The target is a YCII-related domain-containing protein from Bacteria, shown here as a chain that may be only one domain of it: MSKRKKRILVLIHPRDPDNPAAGNIALGTPAELIDALARFNTQPDGSPRKALGTAVLHGPGFTVEYASSQDELMQAMVVVNDQDFAWPVLSRMCRTLNWKMQDTESGQVFG
The binder is a 69-residue minibinder, and its starting sequence is: DDDDDDEERLLLLLLFLFRFEAQGLNLDQEEIRELFEYLREFFRDGGKSDPEEVYERFLSRIERRRARQ

A model of the two together, with the target as the first chain:
């Protein structure tokens, strides 16, 4: 079975999952994001991208990057490095937290 | 190299999304989709355009779209 192309997605929290035009609400504060995702085998990176003002969480086959200087996060970036390891965890995460992921290539929303 | 291009695409996408967030622009899902397509055209050109000009053109596009609603 061939591996799929590396995917970059935007993590969002839709205001109304049945109406995309209703927009998004916040994921939470950076501390809330870190705490929520820690339950899905993620942990912070000690070497953030300081020039960008972002921080990285490392999960099994994926990373999550977010703007660490913001009071409230409207989105985060998910990079899938190994879909076979990542997708079961990401799918459970989104279902548990009522989050979705928007594919940067197609614009399709998953979760 | 393709890996360098992927890193540059990620960095630029992060910069635009988080910069919009810092400016209080709460993009909806259609506007996020439009951003991805807009940036995809930039990356097809080899990413040689001025990123600040690309950002300002997209911001103007969003402002005009919202003014028509």
């Amino acid at each position: 079975m061939s591996k799929r192309k590396k995917r970059i997605l935007v993590l969002i929290h839709p205001r109304d999952p049945d109406n995309p035009a209703a927009g998004n609400i916040a994921l939470g504060t950076p501390a809330e994001l870190i705490d929520a995702l820690a339950r899905f085998n993620t942990q912070p990176d000690g070497s953030p991208r300081k020039a960008l003002g972002t921080a990285v969480l490392h999960g099994p086959g994926f990373t999550v990057e977010y703007a660490s200087s913001q009071d409230e996060l409207m989105q985060a970036m998910v990079v899938v490095n190994d879909q076979d390891f990542a997708w079961p965890v990401l799918s459970r995460m989104c279902r548990t937290l009522n989050w979705k992921m928007q594919d940067t290539e197609s614009g399709q929303v998953f979760g | 190299d393709d890996d360098d291009d992927d890193e540059e695409r990620l960095l630029l996408l992060l910069l635009f999304l988080f910069r919009f967030e810092a400016q209080g622009l709460n993009l909806d899902q259609e506007e996020i989709r439009e951003l991805f397509e807009y940036l995809r055209e930039f990356f097809r050109d080899g990413g040689k355009s001025d990123p600040e000009e690309v950002y300002e053109r997209f911001l103007s596009r969003i402002e005009r779209r919202r003014a028509r609603q």

The site on the target is a mixed surface. Strand residues I8, V10, I12, M77 and V79 give it a nonpolar floor, with T54, E65, Y66 and A67 to one side. Loops frame it: P20 to N24, Q70 to Q75, and T104 to S106, where backbone groups are open to hydrogen bonding. K5, K6 and R49 add positive charge; E65, D103 and E105 add negative charge. The binder lays two helices and the loop between them across this surface. Nothing here is measured: the structures are models, and each reported effect rests on an interface score from a structure prediction model.

The first candidate carries L13F/F18L/Q29R/F36L. In the parent sequence, L13 on the first helix packs against target M77 and T104, and F18 against T54, Y66 and A67. On the second helix, Q29 touches I12 and P20 and hydrogen-bonds to N24, while F36 covers V10, Q102, D103 and T104. The candidate is far less likely to bind, by the model, and the parent sequence stays. No trustworthy placement emerges, so there are no new contacts to read, and the four substitutions can't be told apart.

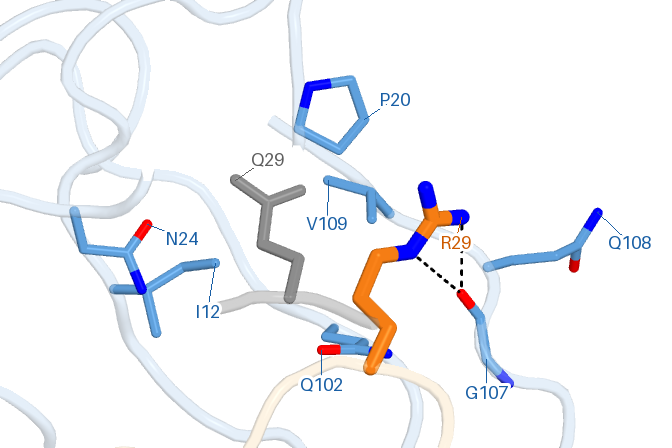
Close-up of Q29R near target residues I12, P20, N24 and Q102, with the old side chain in gray, the new one in orange and the target in blue. Only one of the repeated predictions is pictured each time, with dashes for its possible hydrogen bonds; some don't hold up in repeat predictions, and the text doesn't count them.

Next comes F36H alone, at the second-helix position where the phenylalanine lies over V10, Q102, D103 and T104. This is a poorer predicted binder, and the parent sequence is kept. The model gives no dependable pose. Histidine is also aromatic, but it is smaller and more polar, which probably suits the contact with V10 less well.

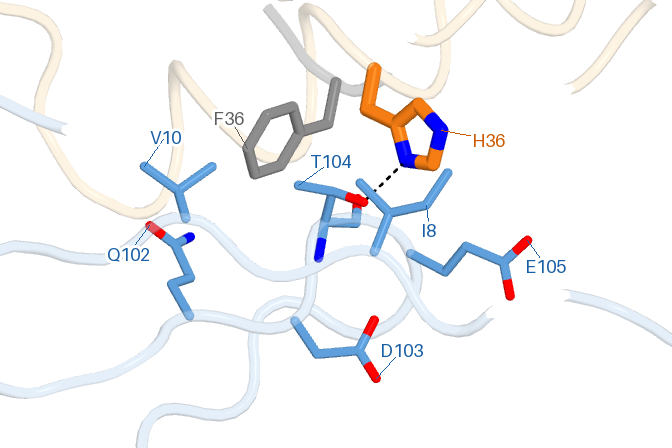
Close-up of F36H beside target residues V10, Q102, D103 and T104.

The following candidate combines L17M/E21Q/A22S/N26I. L17 packs on V10, and its backbone hydrogen-bonds to Q75. The E21 side chain hydrogen-bonds to the backbone of M74 and rests on L73 and M74. A22 only grazes Q70, and N26, in the loop, sits on M74. The group is predicted to bind more weakly, so the parent sequence is unchanged. Without a reliable pose, the loss can't be assigned to any one of the four.

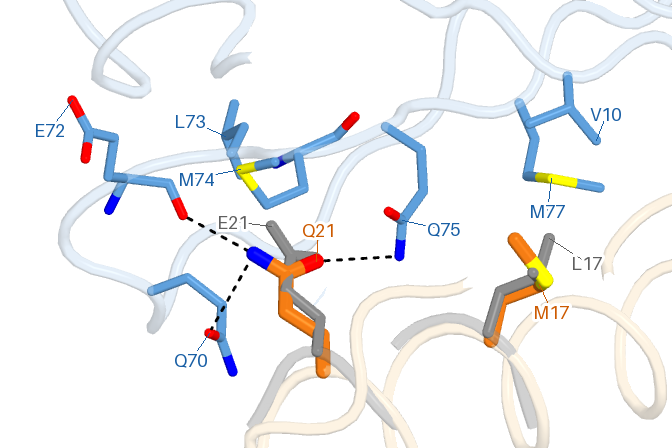
Close-up of E21Q and L17M around target residues V10, L73, M74 and Q75.

D28N changes a loop residue of the binder that comes close to G23 but makes little contact. The modelled interface improves, and N28 enters the parent sequence. N28 now packs on A21, and elsewhere R9 gains a hydrogen bond to T104 and a salt bridge with E105, while L13 loses its contact with M77. Removing a negative charge that had no partner here may be part of the gain.

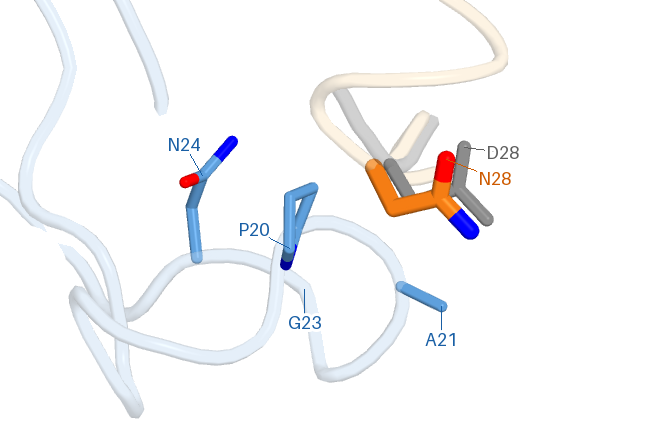
Close-up of D28N near target residues P20, A21, G23 and N24.

Q29V returns to the start of the second helix. In the current parent sequence, the Q29 side chain packs on I12 and P20, while its backbone hydrogen-bonds to P20 and Q102. The prediction barely moves, and glutamine is retained. V29 keeps both backbone bonds and the contact with P20 but loses I12. A likely reading is that the backbone does much of the work here, so a modest nonpolar side chain is tolerated.

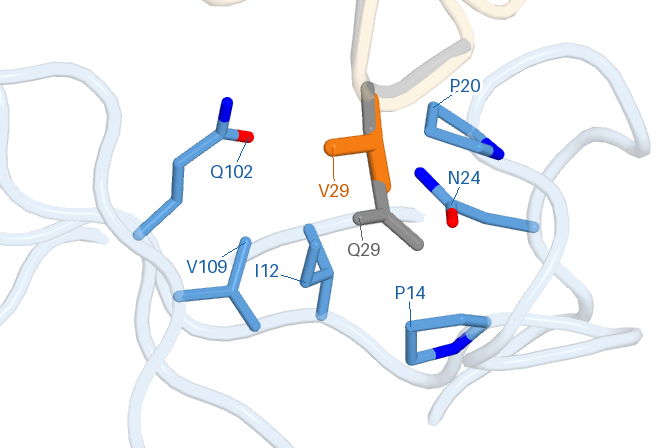
Close-up of Q29V near target residues I12, P20, N24 and Q102.

Q29W puts the largest side chain at that same position, against the same I12 and P20 surface. It is expected to hurt badly, and the parent sequence stands. The model no longer places the binder with confidence. Since valine is accepted here, sheer bulk is the likelier problem than loss of polarity.

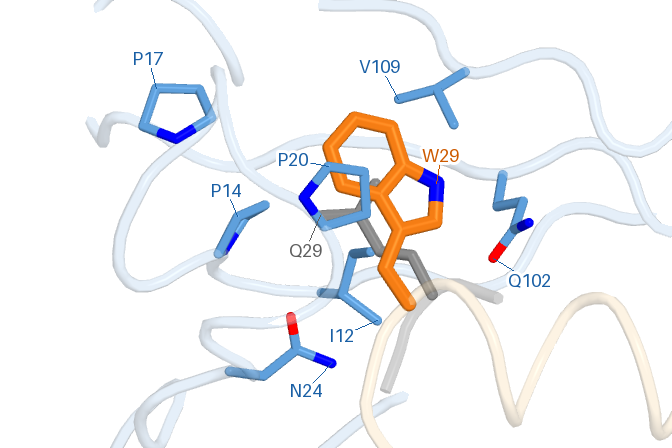
Close-up of Q29W near target residues I12, P14, P17 and P20.

I32L exchanges one branched nonpolar residue for another on the second helix, where I32 packs on Q102. The candidate is more likely to bind, by the model, and L32 is carried forward. L32 touches Q102 just as before; R33 gains a contact with G107, and R40 loses a hydrogen bond to the backbone of T104. These contacts don't clearly explain the improvement.

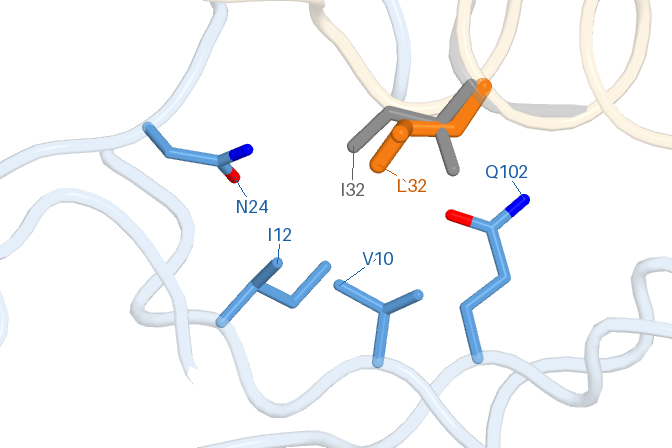
Close-up of I32L near target residues V10, I12 and Q102.

F18D replaces the first-helix phenylalanine that packs on T54, Y66 and A67. The modelled interface deteriorates sharply, and F18 remains. D18 hydrogen-bonds to Q70 but gives up all three packing contacts, and L17 also comes away from V10. R40 gains bonds to T104 and E105, yet they don't make up for it. A charged side chain is probably a poor match for this largely nonpolar pocket.

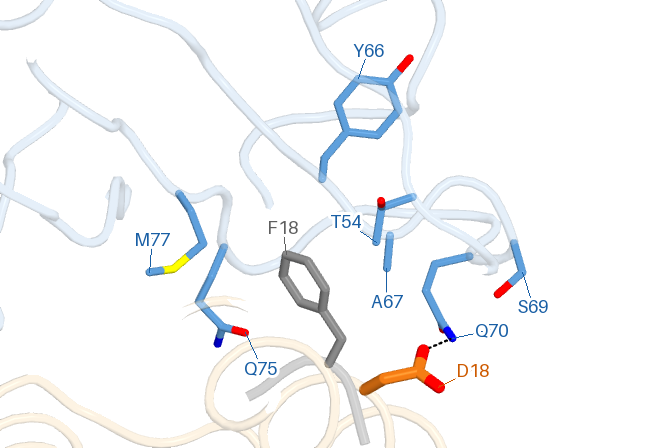
Close-up of F18D near target residues T54, Y66, A67 and Q70.

D3G/L17Q/N26W/R33Q spreads its changes widely. D3 has no steady contact with the target, L17 packs on V10, and N26 packs on M74. The R33 side chain hydrogen-bonds to the backbone of S106 and lies on G107. This is a much poorer predicted binder, and none of it is adopted. The pose is too uncertain to interpret. Polar glutamine against V10 is one plausible cause, but the combination doesn't isolate it.

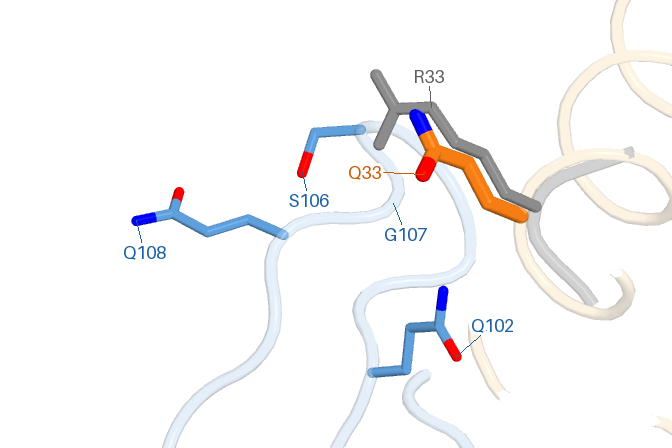
Close-up of R33Q near target residues Q102, S106, G107 and Q108.

L17E/A22S/R33L/R40Y touches two of those positions again. L17 and R33 have the contacts just described, A22 still only brushes Q70, and the R40 side chain hydrogen-bonds to the backbone of E105. Binding is predicted to be far weaker, and the parent sequence holds. Again there is no confident arrangement to examine. A charge at position 17 is a reasonable suspect, but no more than that.

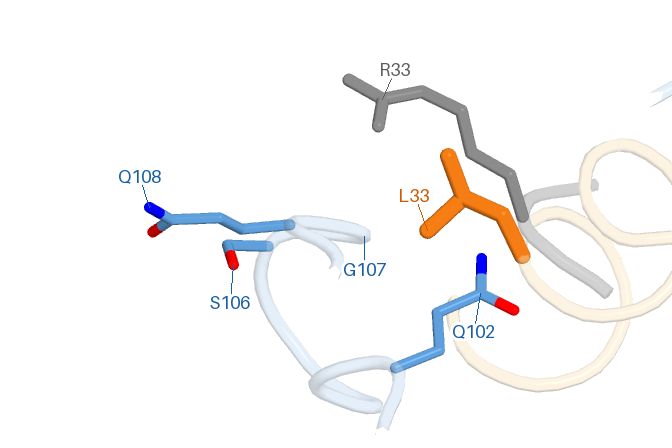
Close-up of R33L near target residues Q102, S106, G107 and Q108.

L14M is a single change in the middle of the first helix, where L14 packs on R49, E65 and M77. It is expected to help, and M14 joins the parent sequence. M14 keeps all three contacts, and F18 now reaches M77 as well. Methionine's longer, more flexible side chain may simply fit this uneven patch better.

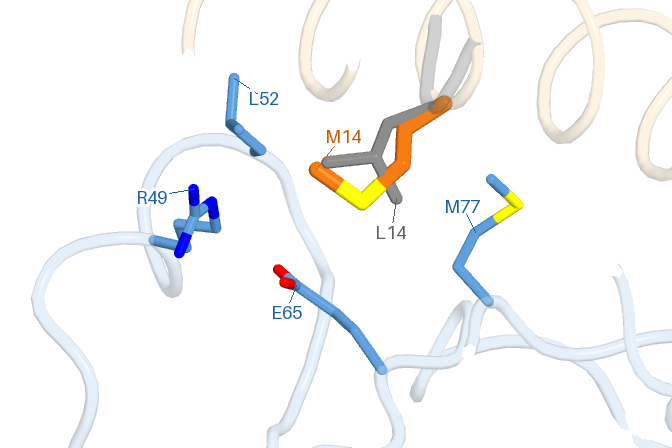
Close-up of L14M near target residues R49, L52, E65 and M77.

D6L/M14D/A22I/L32F changes both helices. The D6 side chain hydrogen-bonds to the backbone of K6 and packs on that residue; M14 holds R49, E65 and M77; A22 grazes Q70; L32 packs on Q102. The combination is a poorer predicted binder and goes no further. L6 packs on K6 and I8, I22 just meets Q75, and F32 shifts to V10 and Q75. D14 ends up near E65, a like charge that probably hurts, though the other three changes share the result. The salt bridge from E7 to R49 is also lost.

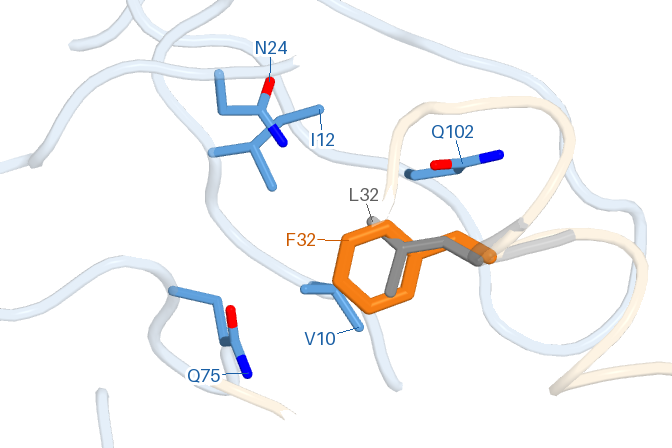
Close-up of L32F near target residues V10, I12, Q75 and Q102.

N26D tests the loop residue that packs on M74. The model sees no real difference, and asparagine stays. D26 still packs on M74, and the only loss is a contact between E30 and P20. With the main contact intact, the added charge seems to matter little here.

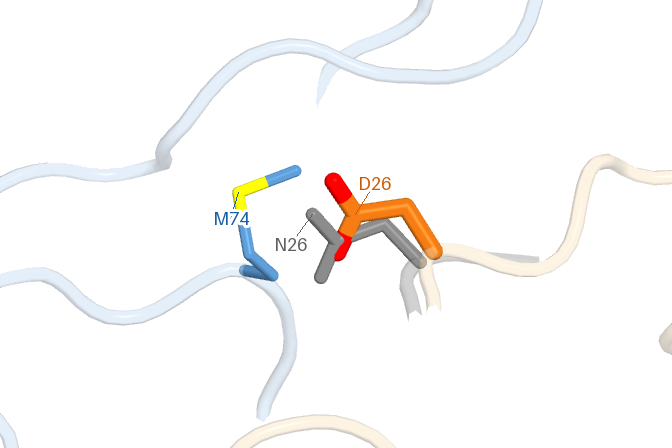
Close-up of N26D beside target residue M74.

R9F/L10K/F18V/R19F reworks one face of the first helix and a neighbor. R9 packs on I8 and E105, with a hydrogen bond to T104 and a salt bridge to E105. L10 packs on I8, M77 and V79; F18 on T54, Y66, A67 and M77; R19 has no steady contact. The combination is predicted to bind more tightly, and all four substitutions are carried forward. F9 packs on I8 and T104. K10 keeps its three nonpolar contacts despite sitting near K6, a like charge. V18 retains only A67, while M14 picks up T54 and Y66, perhaps filling space the smaller valine leaves. F19 still touches nothing steadily, and no single change can claim the gain.

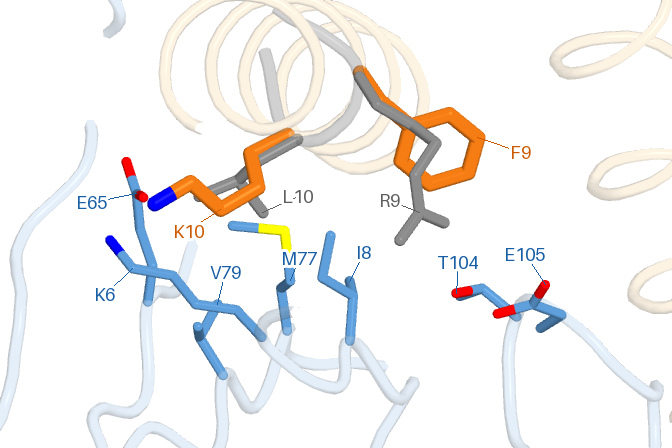
Close-up of L10K and R9F near target residues K6, I8, M77 and T104.

L13I alters only the branching of a first-helix side chain that packs on M77. The candidate is less likely to bind, by the model, so leucine stays. I13 still packs on M77, and the contacts don't account for the loss; a less suitable side-chain shape is one possibility.

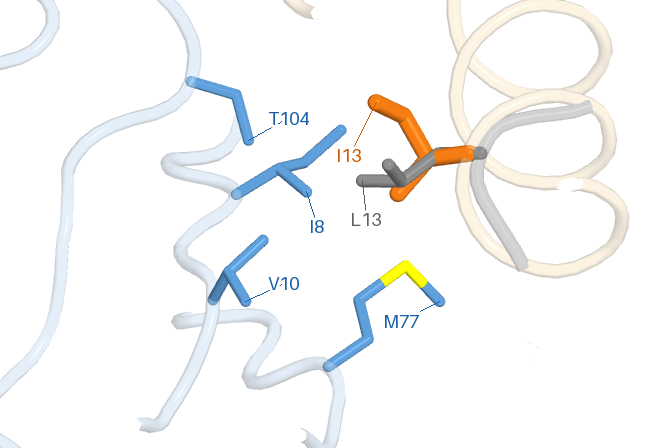
Close-up of L13I near target residues I8, V10, M77 and T104.

D3E lengthens an acidic side chain near the binder's start, where D3 has no steady contact. The prediction is essentially unchanged, and D3 is kept. E3 finds no partner either, which fits the flat result.

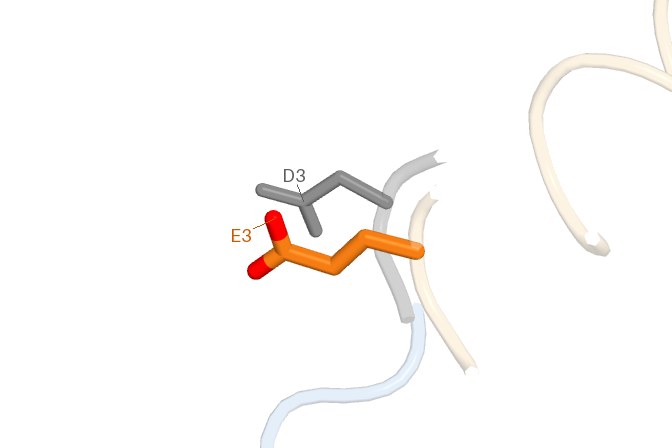
Close-up of D3E, with no target residue close enough to be drawn.

D2E makes the same exchange one position earlier, also away from any steady contact. Nothing meaningful changes in the prediction, and the parent sequence remains. E2 only brushes K3, so the extra length brings little.

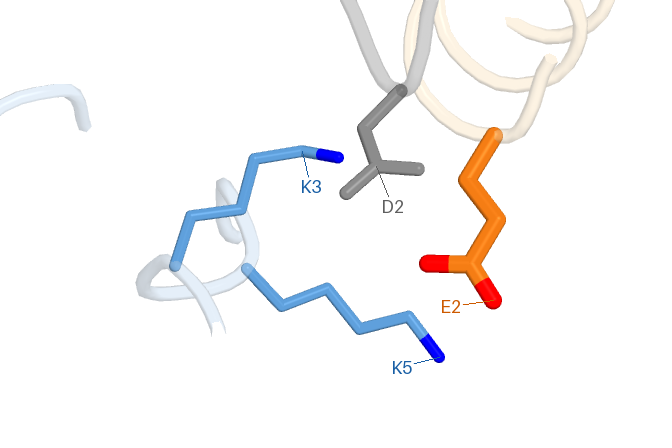
Close-up of D2E near target residues K3 and K5.

R33A removes a long, charged side chain that hydrogen-bonds to the backbone of S106 and G107 and packs on G107. The modelled interface holds level, and arginine is retained. A33 barely meets Q102 and G107, while Q29 gains a contact with Q102. The arginine's bonds look dispensable, perhaps because they sit in a polar, exposed part of the site.

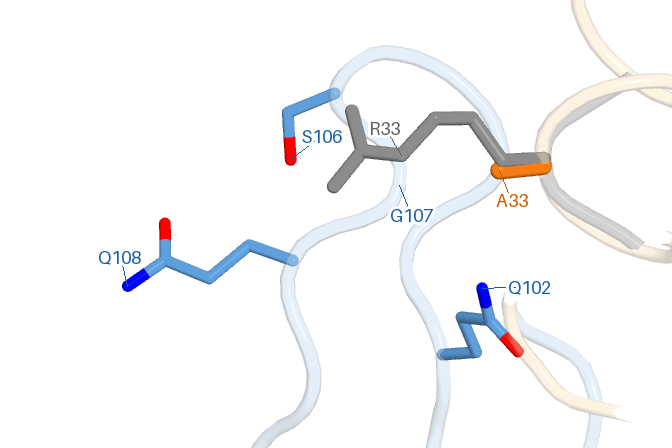
Close-up of R33A near target residues Q102, S106, G107 and Q108.

F42H swaps an aromatic residue late in the second helix that has no steady contact with the target. It scores as an equal, and F42 stays. H42 makes no steady contact either, in keeping with the lack of effect.

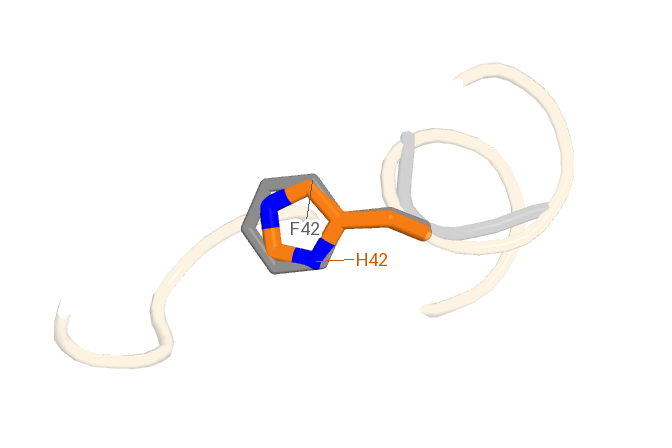
Close-up of F42H, with no target residue close enough to be drawn.

The best design overall is therefore the parent sequence formed by R9F/L10K/F18V/R19F on top of D28N, I32L and L14M. It is a far better predicted binder than the starting sequence: DDDDDDEEFKLLLMLFLVFFEAQGLNLNQEELRELFEYLREFFRDGGKSDPEEVYERFLSRIERRRARQ

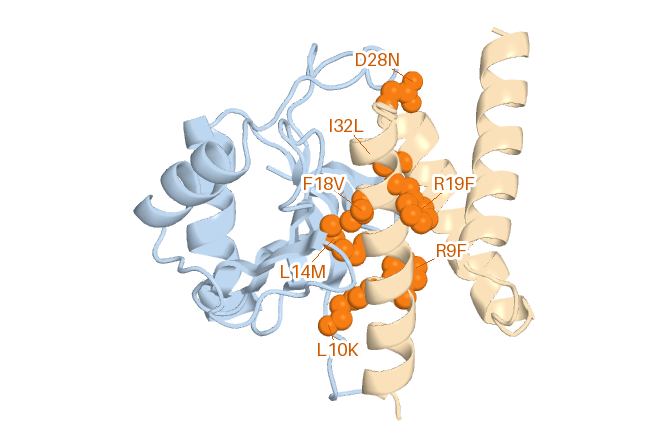
The whole modelled complex, with the target in pale blue, the binder in pale orange and the side chains that differ from the start as orange spheres.

For this target, the predictions favor a nonpolar first helix set against the strand floor. Position 13 wants leucine over isoleucine, against M77. Position 14 does better with methionine than leucine, against T54, E65, Y66 and M77; aspartate appears there only in a poorer combination. Position 18 should stay nonpolar: aspartate alone is very damaging, while valine is acceptable in its present company. Leucine is the safe choice at 17, since every alternative comes in a losing group, though none was tested alone. F9 and K10 belong to a winning group, so their separate value is unknown.

On the second helix, position 36 wants phenylalanine over V10 and Q102 to T104, and 32 favors leucine over isoleucine. Position 29 takes glutamine or valine but not tryptophan. In the loop, asparagine at 28 beats aspartate beside A21. E21, whose side chain bonds to the backbone of M74 and Q75, is worth keeping, although its role is not isolated.

Avoid acidic groups in the nonpolar pocket and oversized side chains by I12 and P20. Positions 2, 3, 26, 33 and 42 each accept the single change tried there, which makes them the easier places to adjust other properties.